The target is RaiA, a ribosome-associated translation inhibitor from Fibrobacterota. Its site is a mostly helical surface, where a nonpolar patch lies among charged side chains and is edged by loops.

Target sequence: MNIQITARHVKASQALKDTLSDELEKLEKYSDKITSCHAILDAEHVDKTVEIVLAVRKKSISAKARAESLGKAADLAVDKIRTQLKRSTERRKNHKPRRSNGGEREQPVEEN

The starting design is a 63-residue helical minibinder: MTLAELLELQEALVRNHRQFNRRIARLGASARAERIRRRHTRAFWHQLDRLDEMLEELEERAA

This is the structural model for those sequences.
């Protein structure tokens, strides 16, 4: 999984970047279809924001969190994106019949 | 406390967090082990933020 961290209007410490990368790599436990991850850190305002965008299969999911510090915003954003990823994976495992065809990649053409 | 000492503490926190994650991973992937790991990680994020704030304050006073 490729992880990119972009910091805007803030100098993110190497410790923060390392920790965020470690936490984002753990998301692969919930899906082996993650191709890339982009985390965007922003401190333009009094509150800090962290946004995480995952590319999963042919779609993306994202979560954004706002807090008084970058570390807290990062922790919240990771928690939100993990919950979304788990829900997406659990929905695919339930008895919804769309998985009988959609889970197989028999055709090379992208569907979305 | 000096700037160098604060930076060393920050690096030590990251090493301790990585060591903790290695230990908890060996216990398996149970939901309870994951909740314990998440709780420790949340506390670690808080400690990291505090050290970053102290570093910024120290650099401002030195200027």
């Amino acid at each position: 999984m490729n992880i990119q961290i972009t910091a805007r209007h803030v100098k993110a410490s190497q410790a923060l970047k390392d920790t965020l990368s470690d936490e984002l790599e753990k998301l692969e436990k919930y899906s082996d279809k993650i191709t890339s991850c982009h985390a965007i850190l922003d401190a333009e305002h009094v509150d800090k924001t962290v946004e995480i965008v995952l590319a999963v299969r042919k779609k993306s999911i994202s979560a954004k969190a706002r807090a008084e510090s970058l570390g807290k915003a990062a922790d919240l954003a990771v928690d939100k994106i993990r919950t979304q990823l788990k829900r997406s994976t659990e929905r695919r495992k339930n008895h919804k019949p769309r998985r009988s065809n959609g889970g197989e990649r028999e055709q090379p053409v992208e569907e979305n | 406390m000096t700037l160098a000492e604060l930076l060393e503490l920050q690096e030590a926190l990251v090493r301790n967090h990585r060591q903790f994650n290695r230990r908890i991973a060996r216990l398996g992937a149970s939901a309870r082990a994951e909740r314990i790991r998440r709780r420790h990680t949340r506390a670690f994020w808080h400690q990291l933020d505090r050290l970053d704030e102290m570093l910024e304050e120290l650099e401002e006073r030195a200027a």

All structures and effects on binding described here are computed predictions, not laboratory measurements. Each step edits the binder and is compared with the best design so far, which is initially the starting design.

## Step 1: Arg42 and Asp49

With alanine in place of Arg42 and arginine in place of Asp49, predicted affinity falls sharply. Arg42 originally pairs with target Asp75, while Asp49 hydrogen-bonds to target Ser69 and the backbone of Gly71 and Lys72. No reliable complex emerges, perhaps because arginine cannot accept those hydrogen bonds.

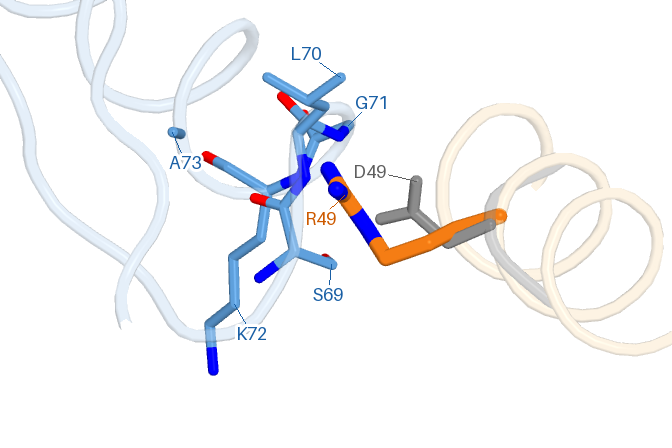
Arginine (orange) in place of Asp49 (gray), laid onto the earlier design's pose, beside target Ser69 to Ala73 (blue). These views use one predicted model apiece and draw its polar contacts as dashes; the discussion ignores those that don't recur across predictions.

## Step 2: Arg37 and Asp52

Methionine in place of Arg37 and asparagine in place of Asp52 give a far looser predicted grip. The edits neutralize the binder's salt-bridge partner for target Glu23 and its hydrogen-bond partner for target Ser13. The variant cannot be placed with certainty, and either edit could be responsible.

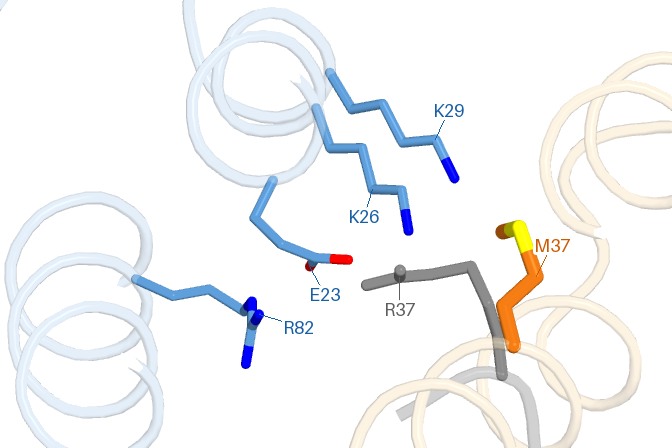
Methionine in place of Arg37, with target Glu23, Lys26, Lys29 and Arg82.

## Step 3: Leu48 and Asp49

With isoleucine in place of Leu48 and leucine in place of Asp49, the binder is predicted to greatly underperform the starting design. Leu48 originally rests against target Ala15 and Leu16. The new arrangement is uncertain, but leucine at position 49 has no side-chain oxygen to reproduce the aspartate's hydrogen bonds.

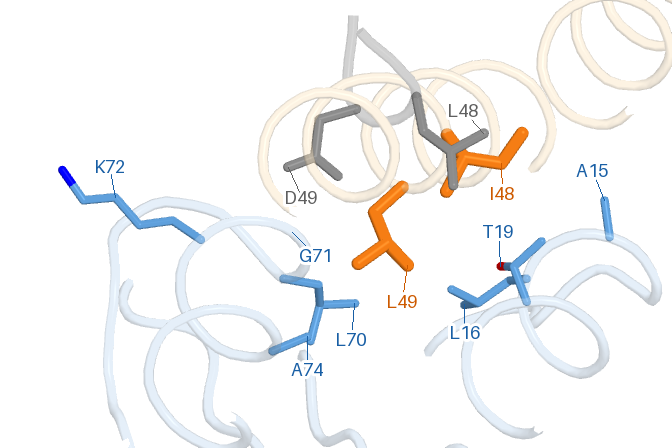
Isoleucine in place of Leu48 and leucine in place of Asp49, with target Ala15, Leu16, Gly71 and Lys72.

## Step 4: Arg37 and Asp49

The variant with isoleucine in place of Arg37 and proline in place of Asp49 shows greatly reduced binding in the prediction. It has no dependable docked structure. Isoleucine cannot pair with target Glu23, and proline probably both forfeits the hydrogen bonds around target Ser69 and distorts the binder's second helix.

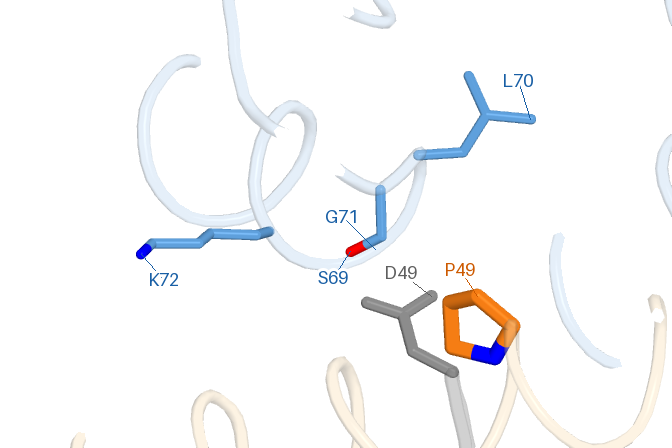
Proline in place of Asp49, with target Ser69 to Lys72.

## Step 5: Glu11 and His17

Arginine in place of Glu11 and phenylalanine in place of His17 are predicted to strongly favor complex formation. Position 11 makes no lasting target contact in either form. Position 17 trades a hydrogen bond to target Glu23 for packing against Thr19 and Glu23, whose methyl and methylene groups can suit a nonpolar ring. This likely explains the gain, which comes despite binder Arg42 losing its salt bridge to target Asp75. Both edits are carried forward.

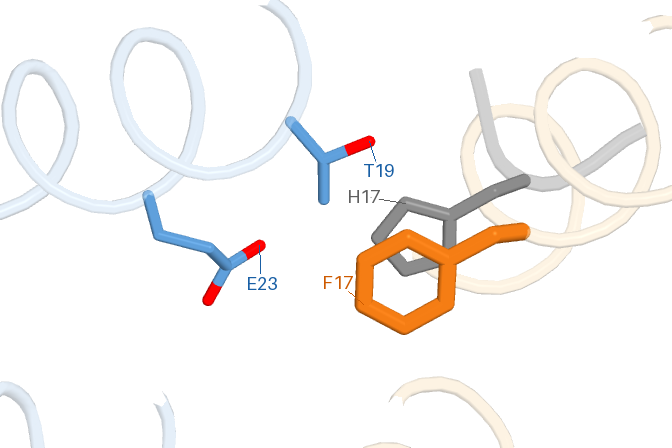
Phenylalanine in place of His17, with target Thr19 and Glu23.

## Step 6: Arg37 and Phe44

The computed effect of lysine in place of Arg37 and glutamine in place of Phe44 is highly unfavorable for binding. Lys37 avoids the arginine's closeness to the like-charged target Arg82, but Gln44 gives up packing on target Thr19 and only grazes Glu23. Binder Phe17 also loses its packing, suggesting that the two rings support each other.

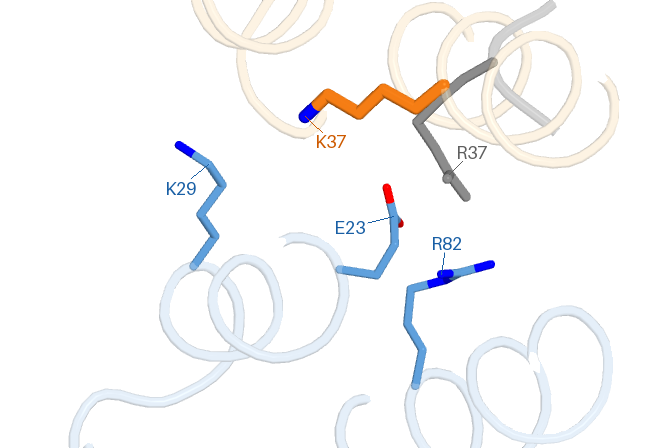
Lysine in place of Arg37, with target Glu23, Lys29 and Arg82.

## Step 7: Glu34 and Trp45

With glutamine in place of Glu34 and histidine in place of Trp45, predicted affinity drops far below that of the best design so far. Glu34 has no regular target partner, whereas Trp45 nestles against target Leu16, Thr19, Leu20, Gly71, Ala74 and Asp75. The variant finds no convincing position, plausibly because the smaller, more polar histidine cannot cover this patch.

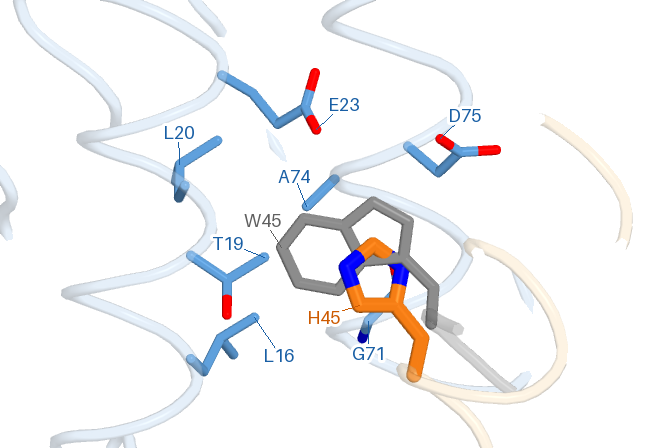
Histidine in place of Trp45, with target Leu16, Thr19, Leu20, Gly71, Ala74 and Asp75.

## Step 8: Phe17 and Leu58

Arginine in place of Phe17 and valine in place of Leu58 make the modelled grip much looser. Position 58 stays off the interface. Arg17 forms a salt bridge with target Glu23, but loses the ring's packing and brings positive charge near target Lys26, apparently a poor exchange.

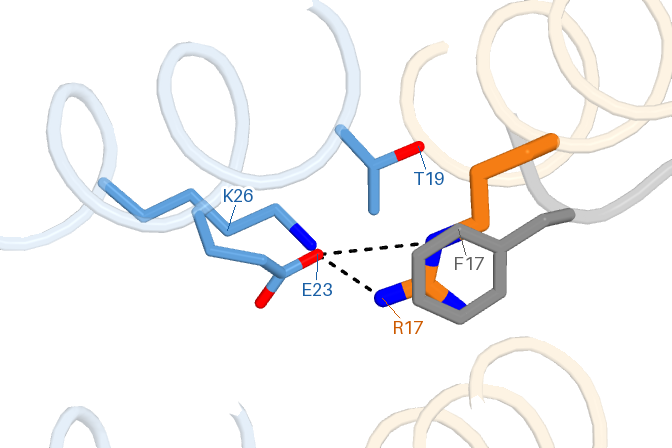
Arginine in place of Phe17, with target Thr19, Glu23 and Lys26.

## Step 9: Thr41 and Phe44

With arginine in place of Thr41 and serine in place of Phe44, the binder is expected to underperform the best design so far. Thr41 only brushes target Asp75, whereas Arg41 lies against target Glu23 and pairs with Asp79, though close to Arg82. Ser44 loses target Thr19, and binder Phe17 again loses its packing, which may outweigh the new contacts.

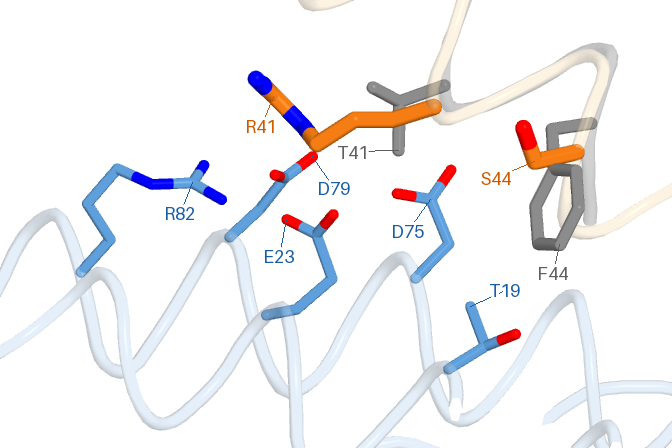
Arginine in place of Thr41 and serine in place of Phe44, with target Thr19, Glu23, Asp75, Asp79 and Arg82.

## Step 10: Ala29 and Leu51

The variant with serine in place of Ala29 and isoleucine in place of Leu51 shows improved predicted binding. Neither position 29, in the binder's loop, nor position 51, in its second helix, steadily touches the target before or after, so the contacts do not explain the gain. Both edits are carried forward.

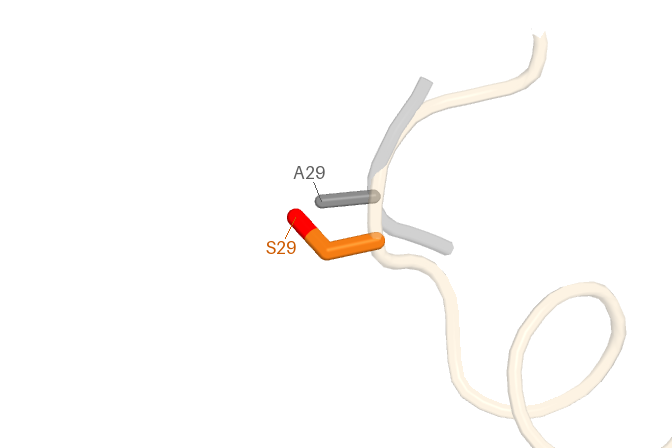
Serine in place of Ala29, with no target residue near enough to draw.

## Step 11: Phe44 and Asp49

Asparagine in place of Phe44 and glutamate in place of Asp49 are predicted to strongly disfavor complex formation. Asn44 scarcely reaches target Thr19, and binder Leu48 loses target Leu16 while gaining Thr19. The longer Glu49 keeps hydrogen bonds to target Ser69 and Gly71 but misses the Lys72 backbone. Both lost packing and altered reach may contribute.

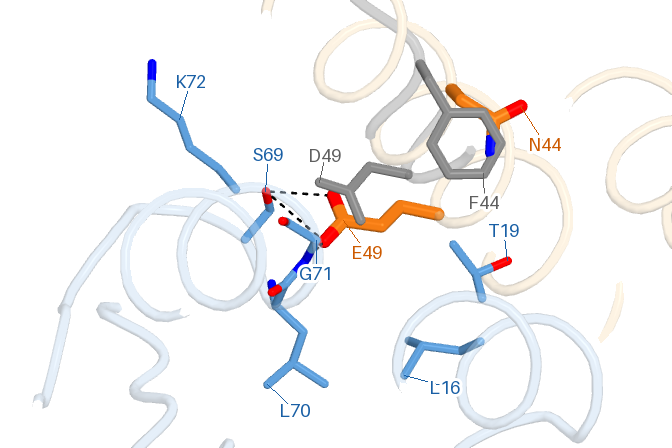
Asparagine in place of Phe44 and glutamate in place of Asp49, with target Leu16, Thr19 and Ser69 to Lys72.

## Step 12: Phe17 and Glu59

Leucine in place of Phe17 and aspartate in place of Glu59 have a very unfavorable computed effect on binding. Leu17 only skims target Thr19, and the shorter Asp59 loses the glutamate's salt bridge to target Lys11. Binder Asp52 also releases target Ser13. New salt bridges, from binder Glu34 to target Lys29 and binder Arg37 to target Glu23, apparently do not compensate.

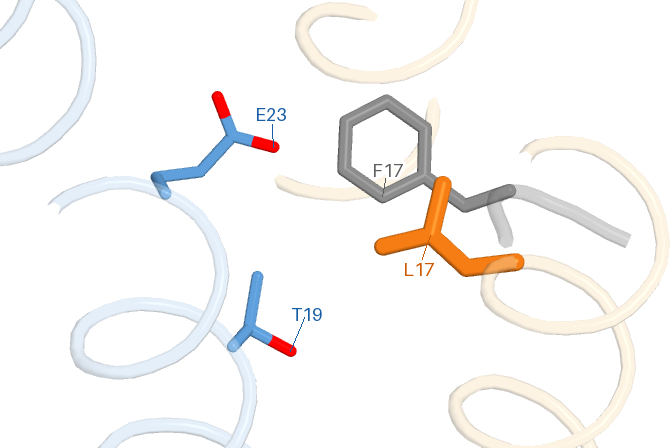
Leucine in place of Phe17, with target Thr19 and Glu23.

## Step 13: Arg18 and Glu53

With lysine in place of Arg18 and phenylalanine in place of Glu53, predicted affinity roughly matches that of the best design so far. Lys18 preserves the salt bridge to target Asp22, suggesting that either positive side chain serves, and position 53 remains without a target partner. The edits are not kept.

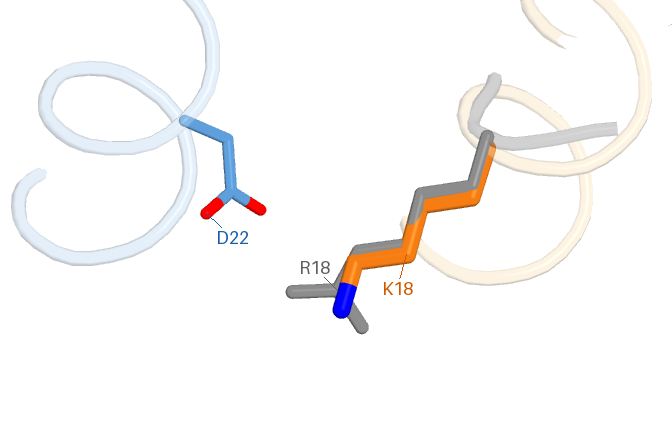
Lysine in place of Arg18, with target Asp22.

## Step 14: Trp45 and Glu53

Phenylalanine in place of Trp45 and glutamine in place of Glu53 loosen the predicted grip. Phe45 retains target Leu16, Gly71 and Asp75 and adds Glu23, but loses Thr19, Leu20 and Ala74. Since position 53 stays out of contact, the smaller ring is the likelier cause.

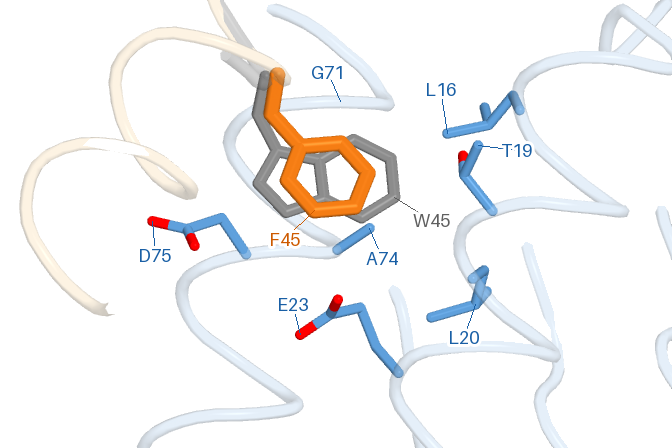
Phenylalanine in place of Trp45, with target Leu16, Thr19, Leu20, Glu23, Gly71, Ala74 and Asp75.

## Step 15: Arg38 and Trp45

With histidine in place of Arg38 and tyrosine in place of Trp45, the binder is predicted to fall far short of the best design so far. Arg38 forms salt bridges with target Asp75 and Asp79, whereas His38, probably uncharged, hardly meets Asp79. Tyr45 loses target Leu20 and Ala74, so both charge pairing and nonpolar coverage appear to suffer.

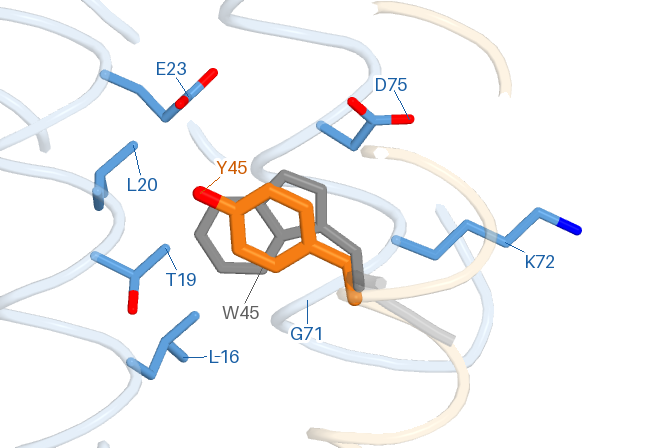
Tyrosine in place of Trp45, with target Leu16, Thr19, Leu20, Gly71 and Asp75.

## Step 16: Phe17 and Trp45

The variant with arginine in place of Phe17 and phenylalanine in place of Trp45 shows much weaker modelled binding. Arg17 again exchanges packing for a salt bridge to target Glu23, near Lys26, and Phe45 misses target Leu20. Binder Arg18 and Arg38 also lose their salt bridges to target Asp22 and Asp79, respectively, suggesting a wider disturbance.

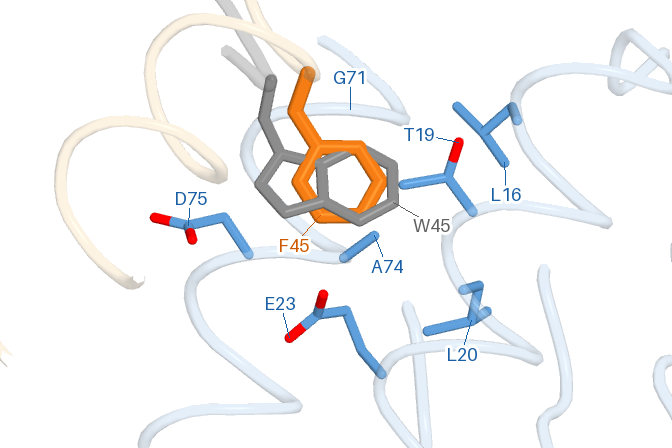
Phenylalanine in place of Trp45, among target Leu16, Thr19, Leu20, Gly71, Ala74 and Asp75.

## Step 17: Asn16 and Ile24

Aspartate in place of Asn16 and methionine in place of Ile24 are predicted to leave complex formation essentially unaffected. Both positions lie in the binder's first helix and make no persistent target contact in either form, which fits the result. Neither edit is kept.

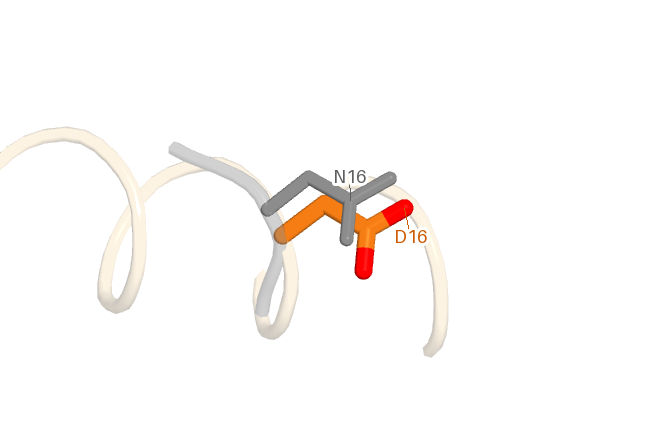
Aspartate in place of Asn16, with no target residue near enough to draw.

## Step 18: Phe17 and Thr41

The computed effect of tryptophan in place of Phe17 and isoleucine in place of Thr41 is strongly unfavorable for binding. Trp17 loses target Thr19 and makes only glancing contact with Glu23, which now packs against binder Ile41 and pairs with binder Arg37. Binder Arg37 and Arg38 also approach like charges at target Lys26 and Arg82, respectively. The larger ring may fit poorly, though its effect is not isolated.

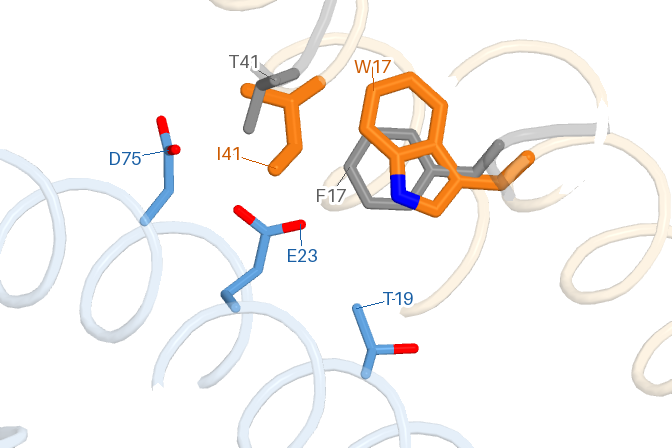
Tryptophan in place of Phe17 and isoleucine in place of Thr41, with target Thr19, Glu23 and Asp75.

## The overall best design

The best design is that of step 10, with arginine in place of Glu11, phenylalanine in place of His17, serine in place of Ala29 and isoleucine in place of Leu51. It is predicted to bind far better than the starting design, and its interface is modelled with confidence.

Final sequence: MTLAELLELQRALVRNFRQFNRRIARLGSSARAERIRRRHTRAFWHQLDRIDEMLEELEERAA

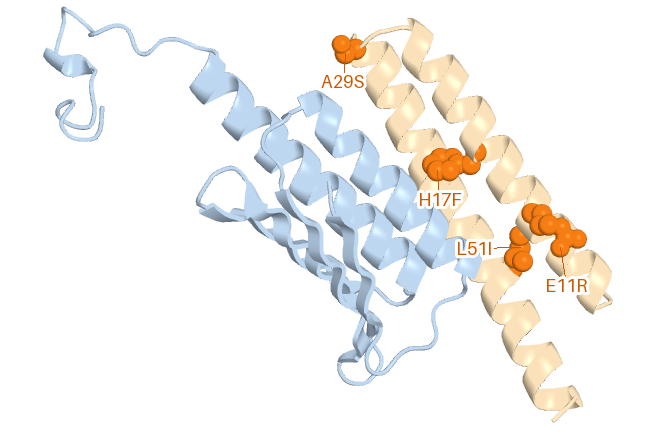
The whole final complex, with the target pale blue, the binder pale orange and side chains that differ from the start as orange spheres.

## What the target wants from a binder

The predictions favor an aromatic core on the binder: tryptophan at 45 over the patch around target Leu16, Leu20 and Ala74, and phenylalanines at 17 and 44 against target Thr19. Binder Leu48 extends this surface onto target Ala15 and Leu16.

Around the core, they favor a short hydrogen-bond acceptor, aspartate, at 49 for target Ser69 and the nearby backbone, arginine at 38 for target Asp75 and Asp79, and arginine or lysine at 18 for target Asp22. Binder Asn21, Asp52 and Glu59 add polar contacts with target Lys26, Ser13 and Lys11, respectively.

Because the edits come in pairs, individual contributions remain inferences. With that caveat, the predictions argue against smaller rings at 45, polar side chains at 44, replacing the aspartate at 49, and arginine, leucine or tryptophan at 17. They also disfavor gaining a salt bridge at the expense of aromatic packing.